# Nanobody substitutions against a ribonuclease P protein

One arginine, on a strand of the target, met five residues from two loops of the starting nanobody. That target was the ribonuclease P protein component from unclassified Candidatus Saccharibacteria. Every effect described here came from a computed assessment of a modelled interface, so neither structures nor outcomes were measured.

Target sequence: MLRHVNRFHGHGSLRYVYMRGQAIRSSQLTMKYIANPRRRHGRFSVVISKKVLKSAVKRNRVRRRIYEIVRLELPHIRGGFDVVIMVFSPEVLLMPHDDLRTAVKQLFSQAGLYK

Starting nanobody: EVQLLESGGGLVQPGGSLRLSCAASGFNALPYLVSWVRQAPGKGPEWVSGILWILDITYYADSVQGRFTISRDNSKNTLYLQMNSLRAEDTAVYYCAREKEYSSGGPRDVDYFDSRGQGTLVTVSS

Computed backbone of the complex, before any changes:
Amino acid sequence: MLRHVNRFHGHGSLRYVYMRGQAIRSSQLTMKYIANPRRRHGRFSVVISKKVLKSAVKRNRVRRRIYEIVRLELPHIRGGFDVVIMVFSPEVLLMPHDDLRTAVKQLFSQAGLYK
Amino acid sequence: EVQLLESGGGLVQPGGSLRLSCAASGFNALPYLVSWVRQAPGKGPEWVSGILWILDITYYADSVQGRFTISRDNSKNTLYLQMNSLRAEDTAVYYCAREKEYSSGGPRDVDYFDSRGQGTLVTVSS
């Protein structure tokens, strides 16, 4: 599971990333991200709403799957970014791990987040 | 194909109210910031308000904060702008707009949006 230092929450931080950040999109995910050079570590938030999946258990499962992918990619990721990953398709719940991992890695690559 | 169709504009007296609508089709609105942008005669576009569809997070320009309310109906894929306490300086063509697929900067940058409708005219006059 992604460690707490690499996660963020709070309406102010999310609102800021959404309003000021850059967007990169795929068929199931959208990533908003912004440089935050004052932080040495990357920070990530995974967003999924009831409008996508009504079950809180299913939403938390999707969050944990994506946070685990982020955790595994973290050694290869530049610090100094705040990143929000929005899940807007319920199909993510049933995506094979390798497909979901590929989708997340493609977003990171397009955003230039890799070292 | 992305389509955005604005309606609800008209002539109204200062202090009056109008409700604008924007029917959206051809895209899944959930991951986008969808906004109202206005353009007064002879002026550049001005971002008015936006809503992040997936979370219902709303944003307002300082010039309209407290007077305008943005909302949406997900079942109809429709965006609304309730405009109260209208002033002469609110006279403009109002456009519904969606942020770019690959966006940078923010909604106050005119290059932030890649789709908009034909607009609906709001005239606030005595």

Numbering ran sequentially along each chain, with no antibody scheme, making that arginine Arg25. Each variant was compared with its parent, the best design up to that point.

## p.Lys100Glu

In the nanobody's CDR3, p.Lys100Glu was predicted to be severely damaging. Lys100 had hydrogen-bonded through its backbone to target Arg25, and the variant could not be placed with confidence. Glutamate has the same backbone, so that contact alone did not explain the loss.

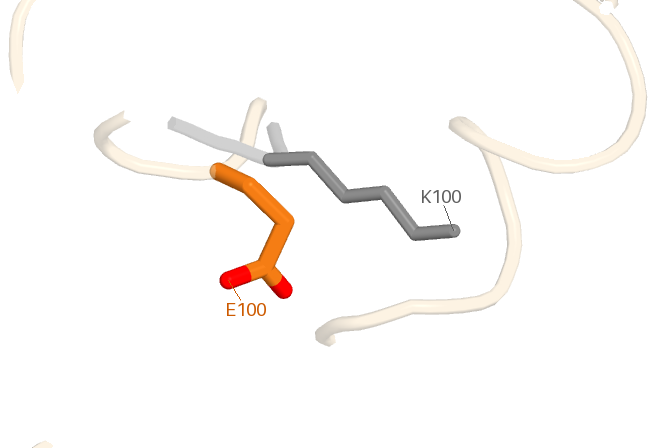
Position 100 in p.Lys100Glu, with no target residue near enough to draw; close-ups show old side chains in gray, new ones in orange and target residues in blue. Here and below, any dashes link polar atoms that lie close in one sampled model; some don't hold up in repeat predictions, and the text doesn't count them.

## p.Pro31Val

The prediction for p.Pro31Val, in CDR1, was damaging. Proline had rested against target Phe88 and made a backbone hydrogen bond to Arg25, whereas valine left the binding mode uncertain. Proline's rigid ring may have shaped the loop for both contacts.

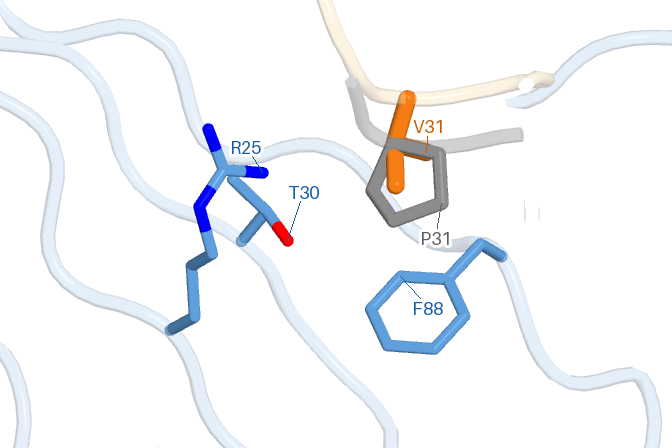
The p.Pro31Val site with target Arg25, Thr30 and Phe88.

## p.Leu52Tyr + p.Glu101Tyr

Together, p.Leu52Tyr + p.Glu101Tyr were predicted to be advantageous, and both were carried forward. In CDR2, Tyr52 kept leucine's contact with target Tyr18, reached Met86, and hydrogen-bonded to Lys32 and the Tyr18 backbone. In CDR3, Tyr101 traded a salt bridge with target Arg25 for packing and another hydrogen bond, while binder Glu99 stopped packing there. This comparison alone could not divide the credit.

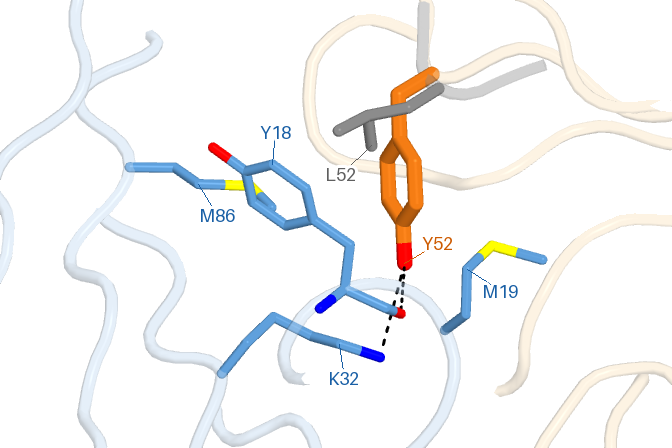
The p.Leu52Tyr site with target Tyr18, Met19, Lys32 and Met86.

## p.Tyr101Glu

Reverting one position, p.Tyr101Glu, was predicted to be damaging. Glutamate kept its backbone hydrogen bond to target Arg25 but lost tyrosine's packing and second bond, and the original salt bridge did not return. This isolated a contribution from Tyr101.

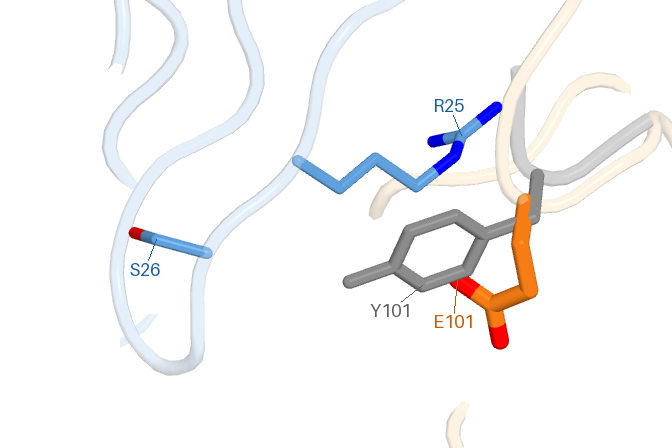
Target Arg25 and Ser26 beside p.Tyr101Glu.

## p.Tyr52Lys

The substitution p.Tyr52Lys was computed to be highly damaging. Tyrosine had engaged target Tyr18, Lys32 and Met86, and no reliable complex emerged with lysine. Losing the ring and its hydroxyl probably mattered, perhaps compounded by a positive charge near Lys32.

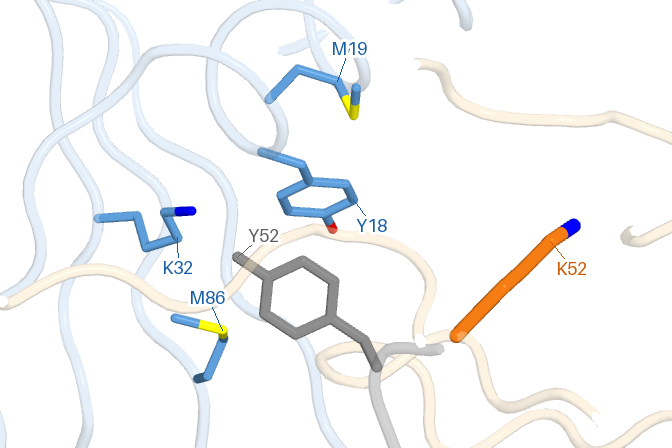
Target Tyr18, Met19, Lys32 and Met86 around p.Tyr52Lys.

## p.Leu55Ile + p.Glu99Trp

The pair p.Leu55Ile + p.Glu99Trp was predicted to be severely damaging. In the parent, CDR2's Leu55 lay against target Tyr18, and CDR3's Glu99 formed salt bridges with Arg25 and Lys32. The variant had no dependable placement. Removing an acid from between two basic residues was a plausible cause, although neither substitution was tested alone.

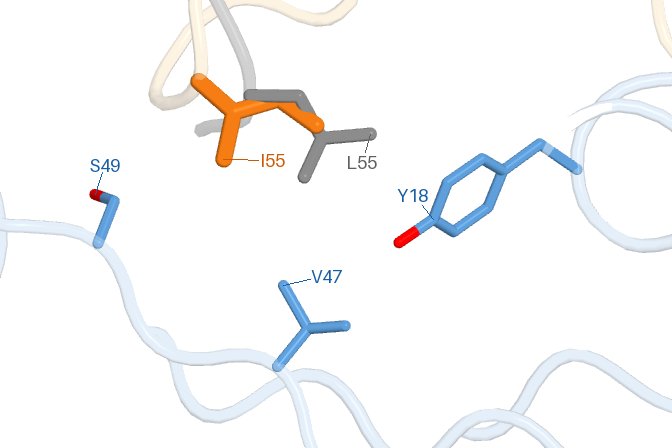
The p.Leu55Ile site, overlaid on the parent's pose, with target Tyr18, Val47 and Ser49.

## p.Tyr52Phe + p.Gly105Glu

Modelling rated p.Tyr52Phe + p.Gly105Glu as strongly damaging, with no trustworthy arrangement of the chains. Phenylalanine lacked the hydroxyl available to Tyr52 for bonding to target Tyr18 and Lys32. Glutamate added bulk and charge where CDR3's Gly105 had only brushed target Met19, Arg20 and Gly21. Either change could have been responsible.

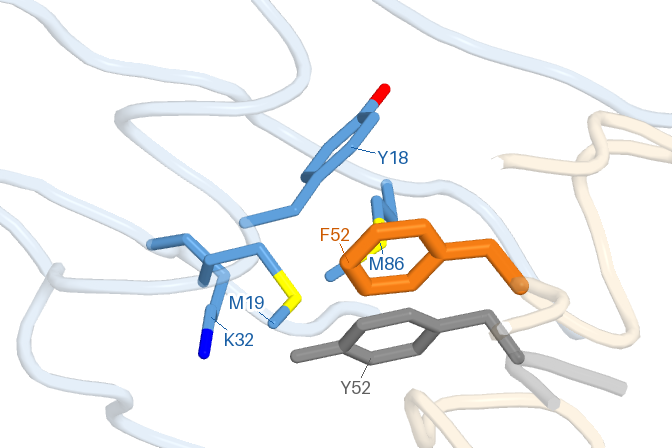
The p.Tyr52Phe site with target Tyr18, Met19, Lys32 and Met86.

## p.Leu33Tyr + p.Lys100Gln

Combining p.Leu33Tyr + p.Lys100Gln was predicted to be very damaging. CDR1's Leu33 had grazed target Met19, Lys100 had bonded to Arg25 through its backbone, and the new contacts could not be assigned reliably. Lysine might have supported the loop's shape, but the larger residue at 33 could equally have caused this loss.

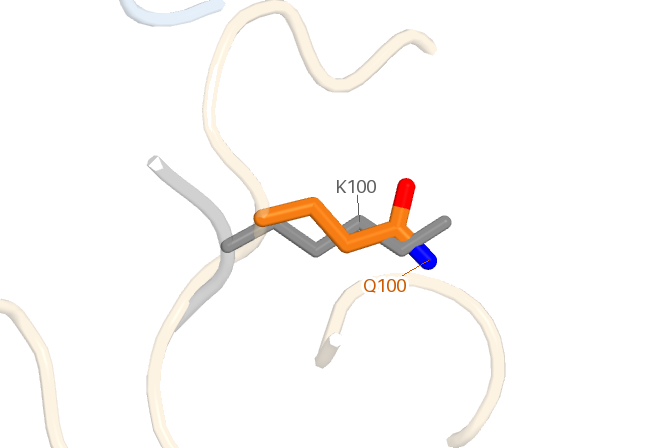
The p.Lys100Gln site, with no target residue within drawing distance.

## p.Tyr59Trp

In CDR2, p.Tyr59Trp came out as severely damaging in the prediction. Tyrosine had lain against Arg15 and Met19 on a target helix, and tryptophan yielded no convincing complex. Its larger ring system may have fitted that surface poorly.

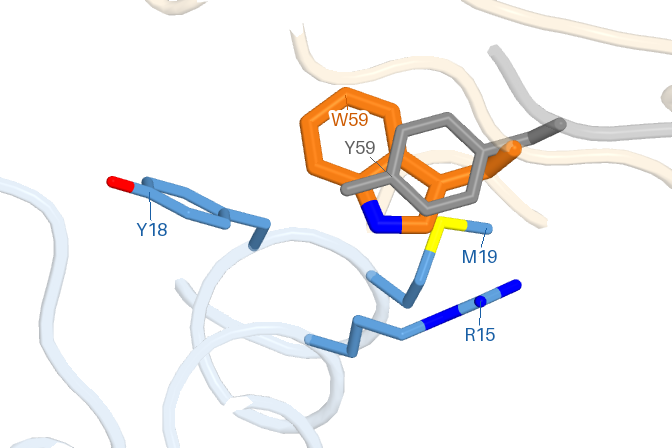
Target Arg15, Tyr18 and Met19 around p.Tyr59Trp.

## p.Tyr52Glu + p.Leu55Ile

A strongly damaging effect was predicted for p.Tyr52Glu + p.Leu55Ile. Both parent residues had touched target Tyr18, and the variant's orientation was unresolved. Loss of Tyr52 fitted the earlier results, but Ile55 had also appeared in a damaging pair, so the cause remained ambiguous.

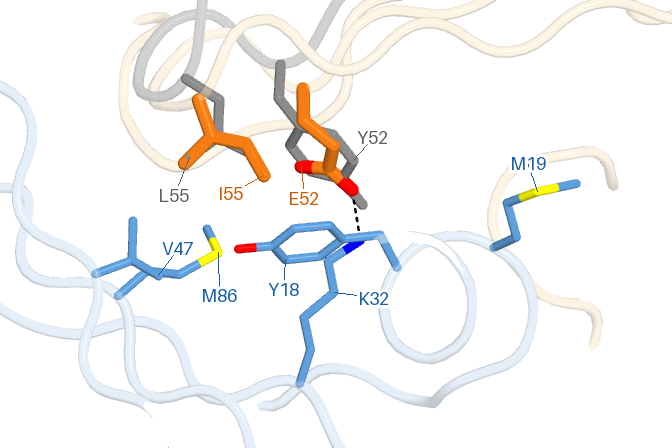
Both sites of p.Tyr52Glu + p.Leu55Ile with target Tyr18, Met19, Lys32, Val47 and Met86.

## p.Trp53Ser

In CDR2, p.Trp53Ser was predicted to be advantageous, and this variant became the parent. Tryptophan had scarcely reached target Lys51, whereas serine made a backbone hydrogen bond to it. Elsewhere, binder Asn28 bonded to the target's Phe88 backbone, Pro31 met target Thr30, and Ile54 took over from Tyr52 against target Met86. Binder Tyr112 lost its bond to Lys32. Shedding a bulky, little-used side chain probably let the loops settle differently.

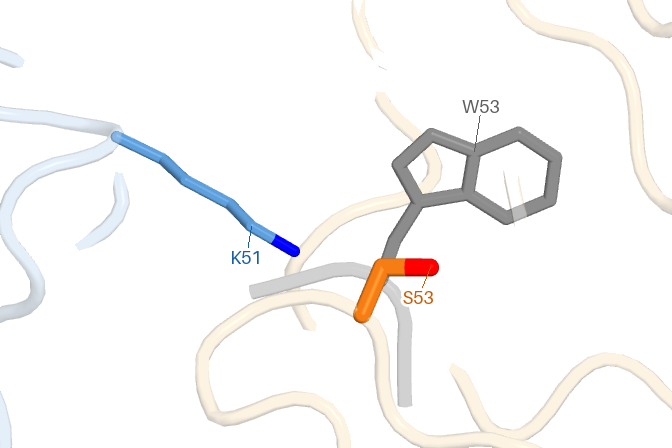
Target Lys51 beside p.Trp53Ser.

## p.Ile57Val

Shortening a CDR2 side chain with p.Ile57Val was predicted to be highly damaging. Isoleucine had packed against target Arg15 and Tyr18, but valine held no consistent contact. Binder Thr58 lost its bond to Arg15, and the recent Asn28 and Pro31 gains vanished, although Tyr112 regained its bond. Reach seemed to matter here.

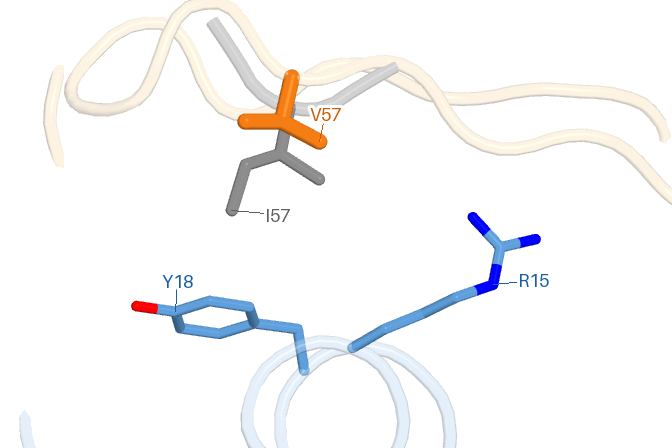
The p.Ile57Val site with target Arg15 and Tyr18.

## p.Tyr59Leu

The computed effect of p.Tyr59Leu was damaging. In this parent, Tyr59 touched target Arg15 and Met19 and also hydrogen-bonded to the Arg15 backbone. Leucine lay against Tyr18 and Met19 instead, and the nanobody shifted, gaining CDR2 packing with target Val52 and Met86 while losing three CDR1 contacts. Tyrosine may have helped set the overall orientation.

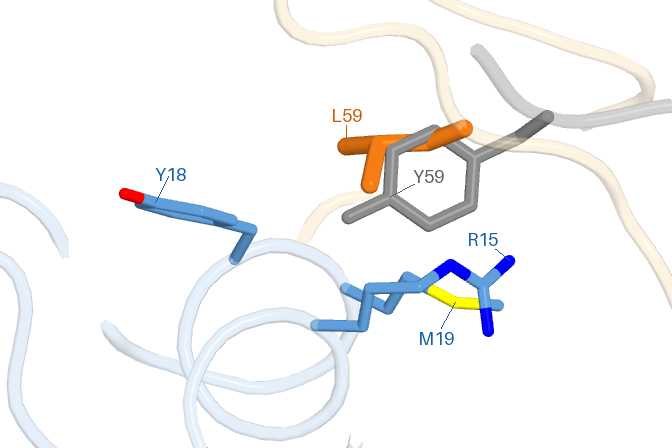
Target Arg15, Tyr18 and Met19 around p.Tyr59Leu.

## p.Ile57Tyr

Modelling found p.Ile57Tyr advantageous, and it was carried forward. Tyrosine retained isoleucine's contacts with target Arg15 and Tyr18, extended to His11 and Leu14, and hydrogen-bonded to His11. Binder Ile54 also gained packing against Tyr18. A long ring with a polar tip apparently suited this stretch of helix.

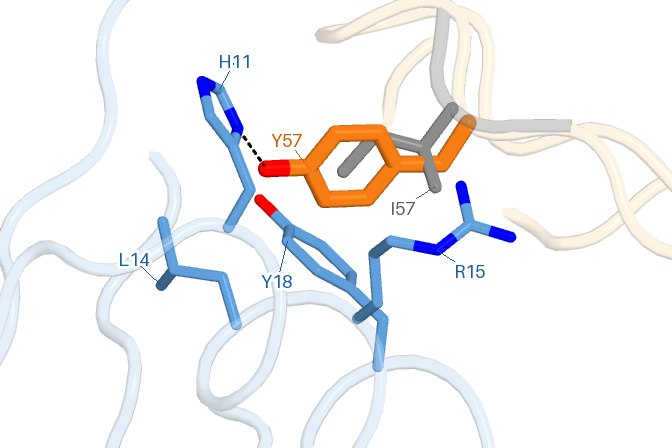
The p.Ile57Tyr site with target His11, Leu14, Arg15 and Tyr18.

## p.Tyr101Ile

In CDR3, p.Tyr101Ile was predicted to be severely damaging. Of tyrosine's contacts with target Arg25, only the bond from the binder's backbone survived, and binder Pro31 lost touch with Thr30. Since glutamate had also fallen short, the position seemed to favor a flat ring that could lie against arginine.

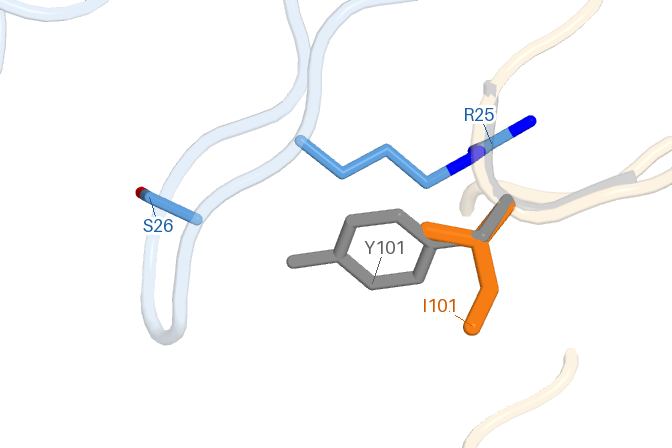
Target Arg25 and Ser26 beside p.Tyr101Ile.

## p.Tyr57Leu

For p.Tyr57Leu, the predicted effect was damaging. Leucine still touched target His11, Arg15 and Tyr18, but gave up Leu14 and the hydrogen bond to His11. A shorter, purely hydrophobic side chain appeared to do only part of tyrosine's job.

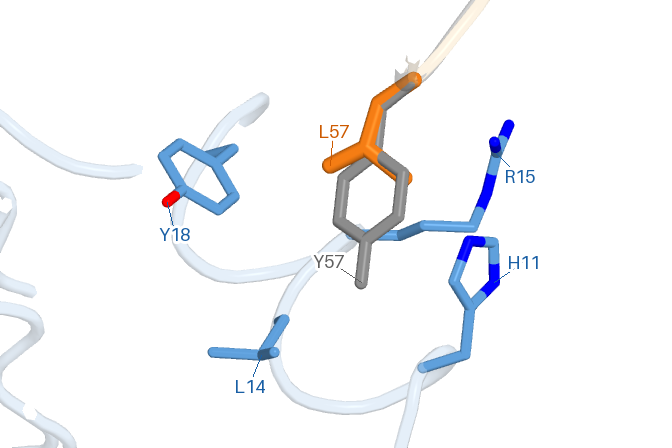
Target His11, Leu14, Arg15 and Tyr18 around p.Tyr57Leu.

## p.Tyr32Trp + p.Tyr59Glu

The combination p.Tyr32Trp + p.Tyr59Glu was predicted to be highly damaging. In CDR1, Trp32 packed against target Arg25 as tyrosine had. Glu59 kept contact with target Arg15 and Met19, exchanging the bond to Arg15's backbone for a salt bridge. Binder Tyr52 and Ile54 gained packing, but Asn28 and Tyr52 lost bonds to the target backbone, and Pro31 left Thr30. The new salt bridge evidently did not compensate, though neither substitution could be blamed alone.

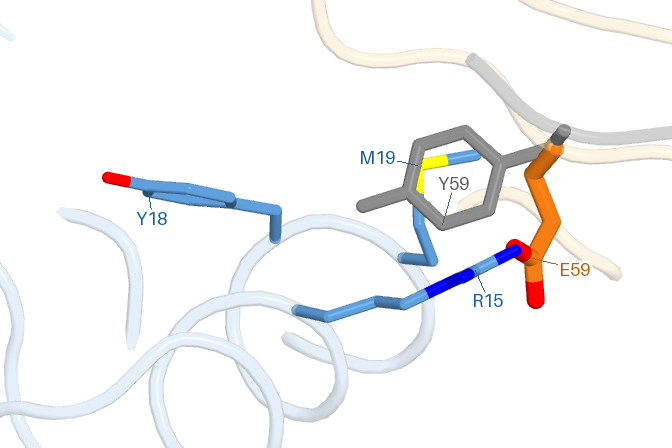
The p.Tyr59Glu site with target Arg15, Tyr18 and Met19.

## p.Leu52Tyr + p.Trp53Ser + p.Ile57Tyr + p.Glu101Tyr

The best design overall carried these four substitutions. It was predicted to be far better than the starting nanobody, and its interface was modelled with confidence.

Final sequence: EVQLLESGGGLVQPGGSLRLSCAASGFNALPYLVSWVRQAPGKGPEWVSGIYSILDYTYYADSVQGRFTISRDNSKNTLYLQMNSLRAEDTAVYYCAREKYYSSGGPRDVDYFDSRGQGTLVTVSS

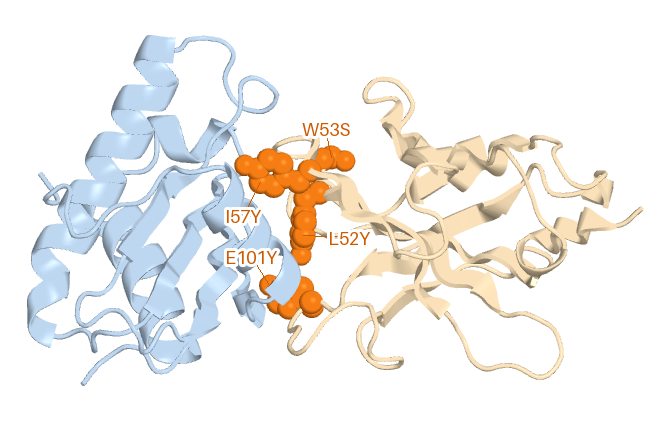
The whole final complex, with the target pale blue, the binder pale orange and the substituted side chains as orange spheres.

Along the target's helix, the predictions favored tyrosines at binder positions 52, 57 and 59, each combining packing with hydrogen bonding, and Tyr52 also reaching Lys32. They preferred a small serine to tryptophan at 53, next to the hydrophobic Ile54 and Leu55, which covered target Tyr18 and Val47. Around target Arg25, they favored proline at 31 and tyrosine at 101, with Lys100 retained. Binder Tyr32 and the salt-bridging Glu99 completed that group, although neither was varied alone.

The predictions argued against aliphatic residues in place of Tyr57, leucine or tryptophan at 59, lysine at 52, valine at 31, glutamate at 100, and glutamate or isoleucine at 101. Although the site was rich in arginine and lysine, every variant that introduced a glutamate, alone or in a pair, fared worse. What the models favored on this basic surface was side chains that could both lie against it and hydrogen-bond to it.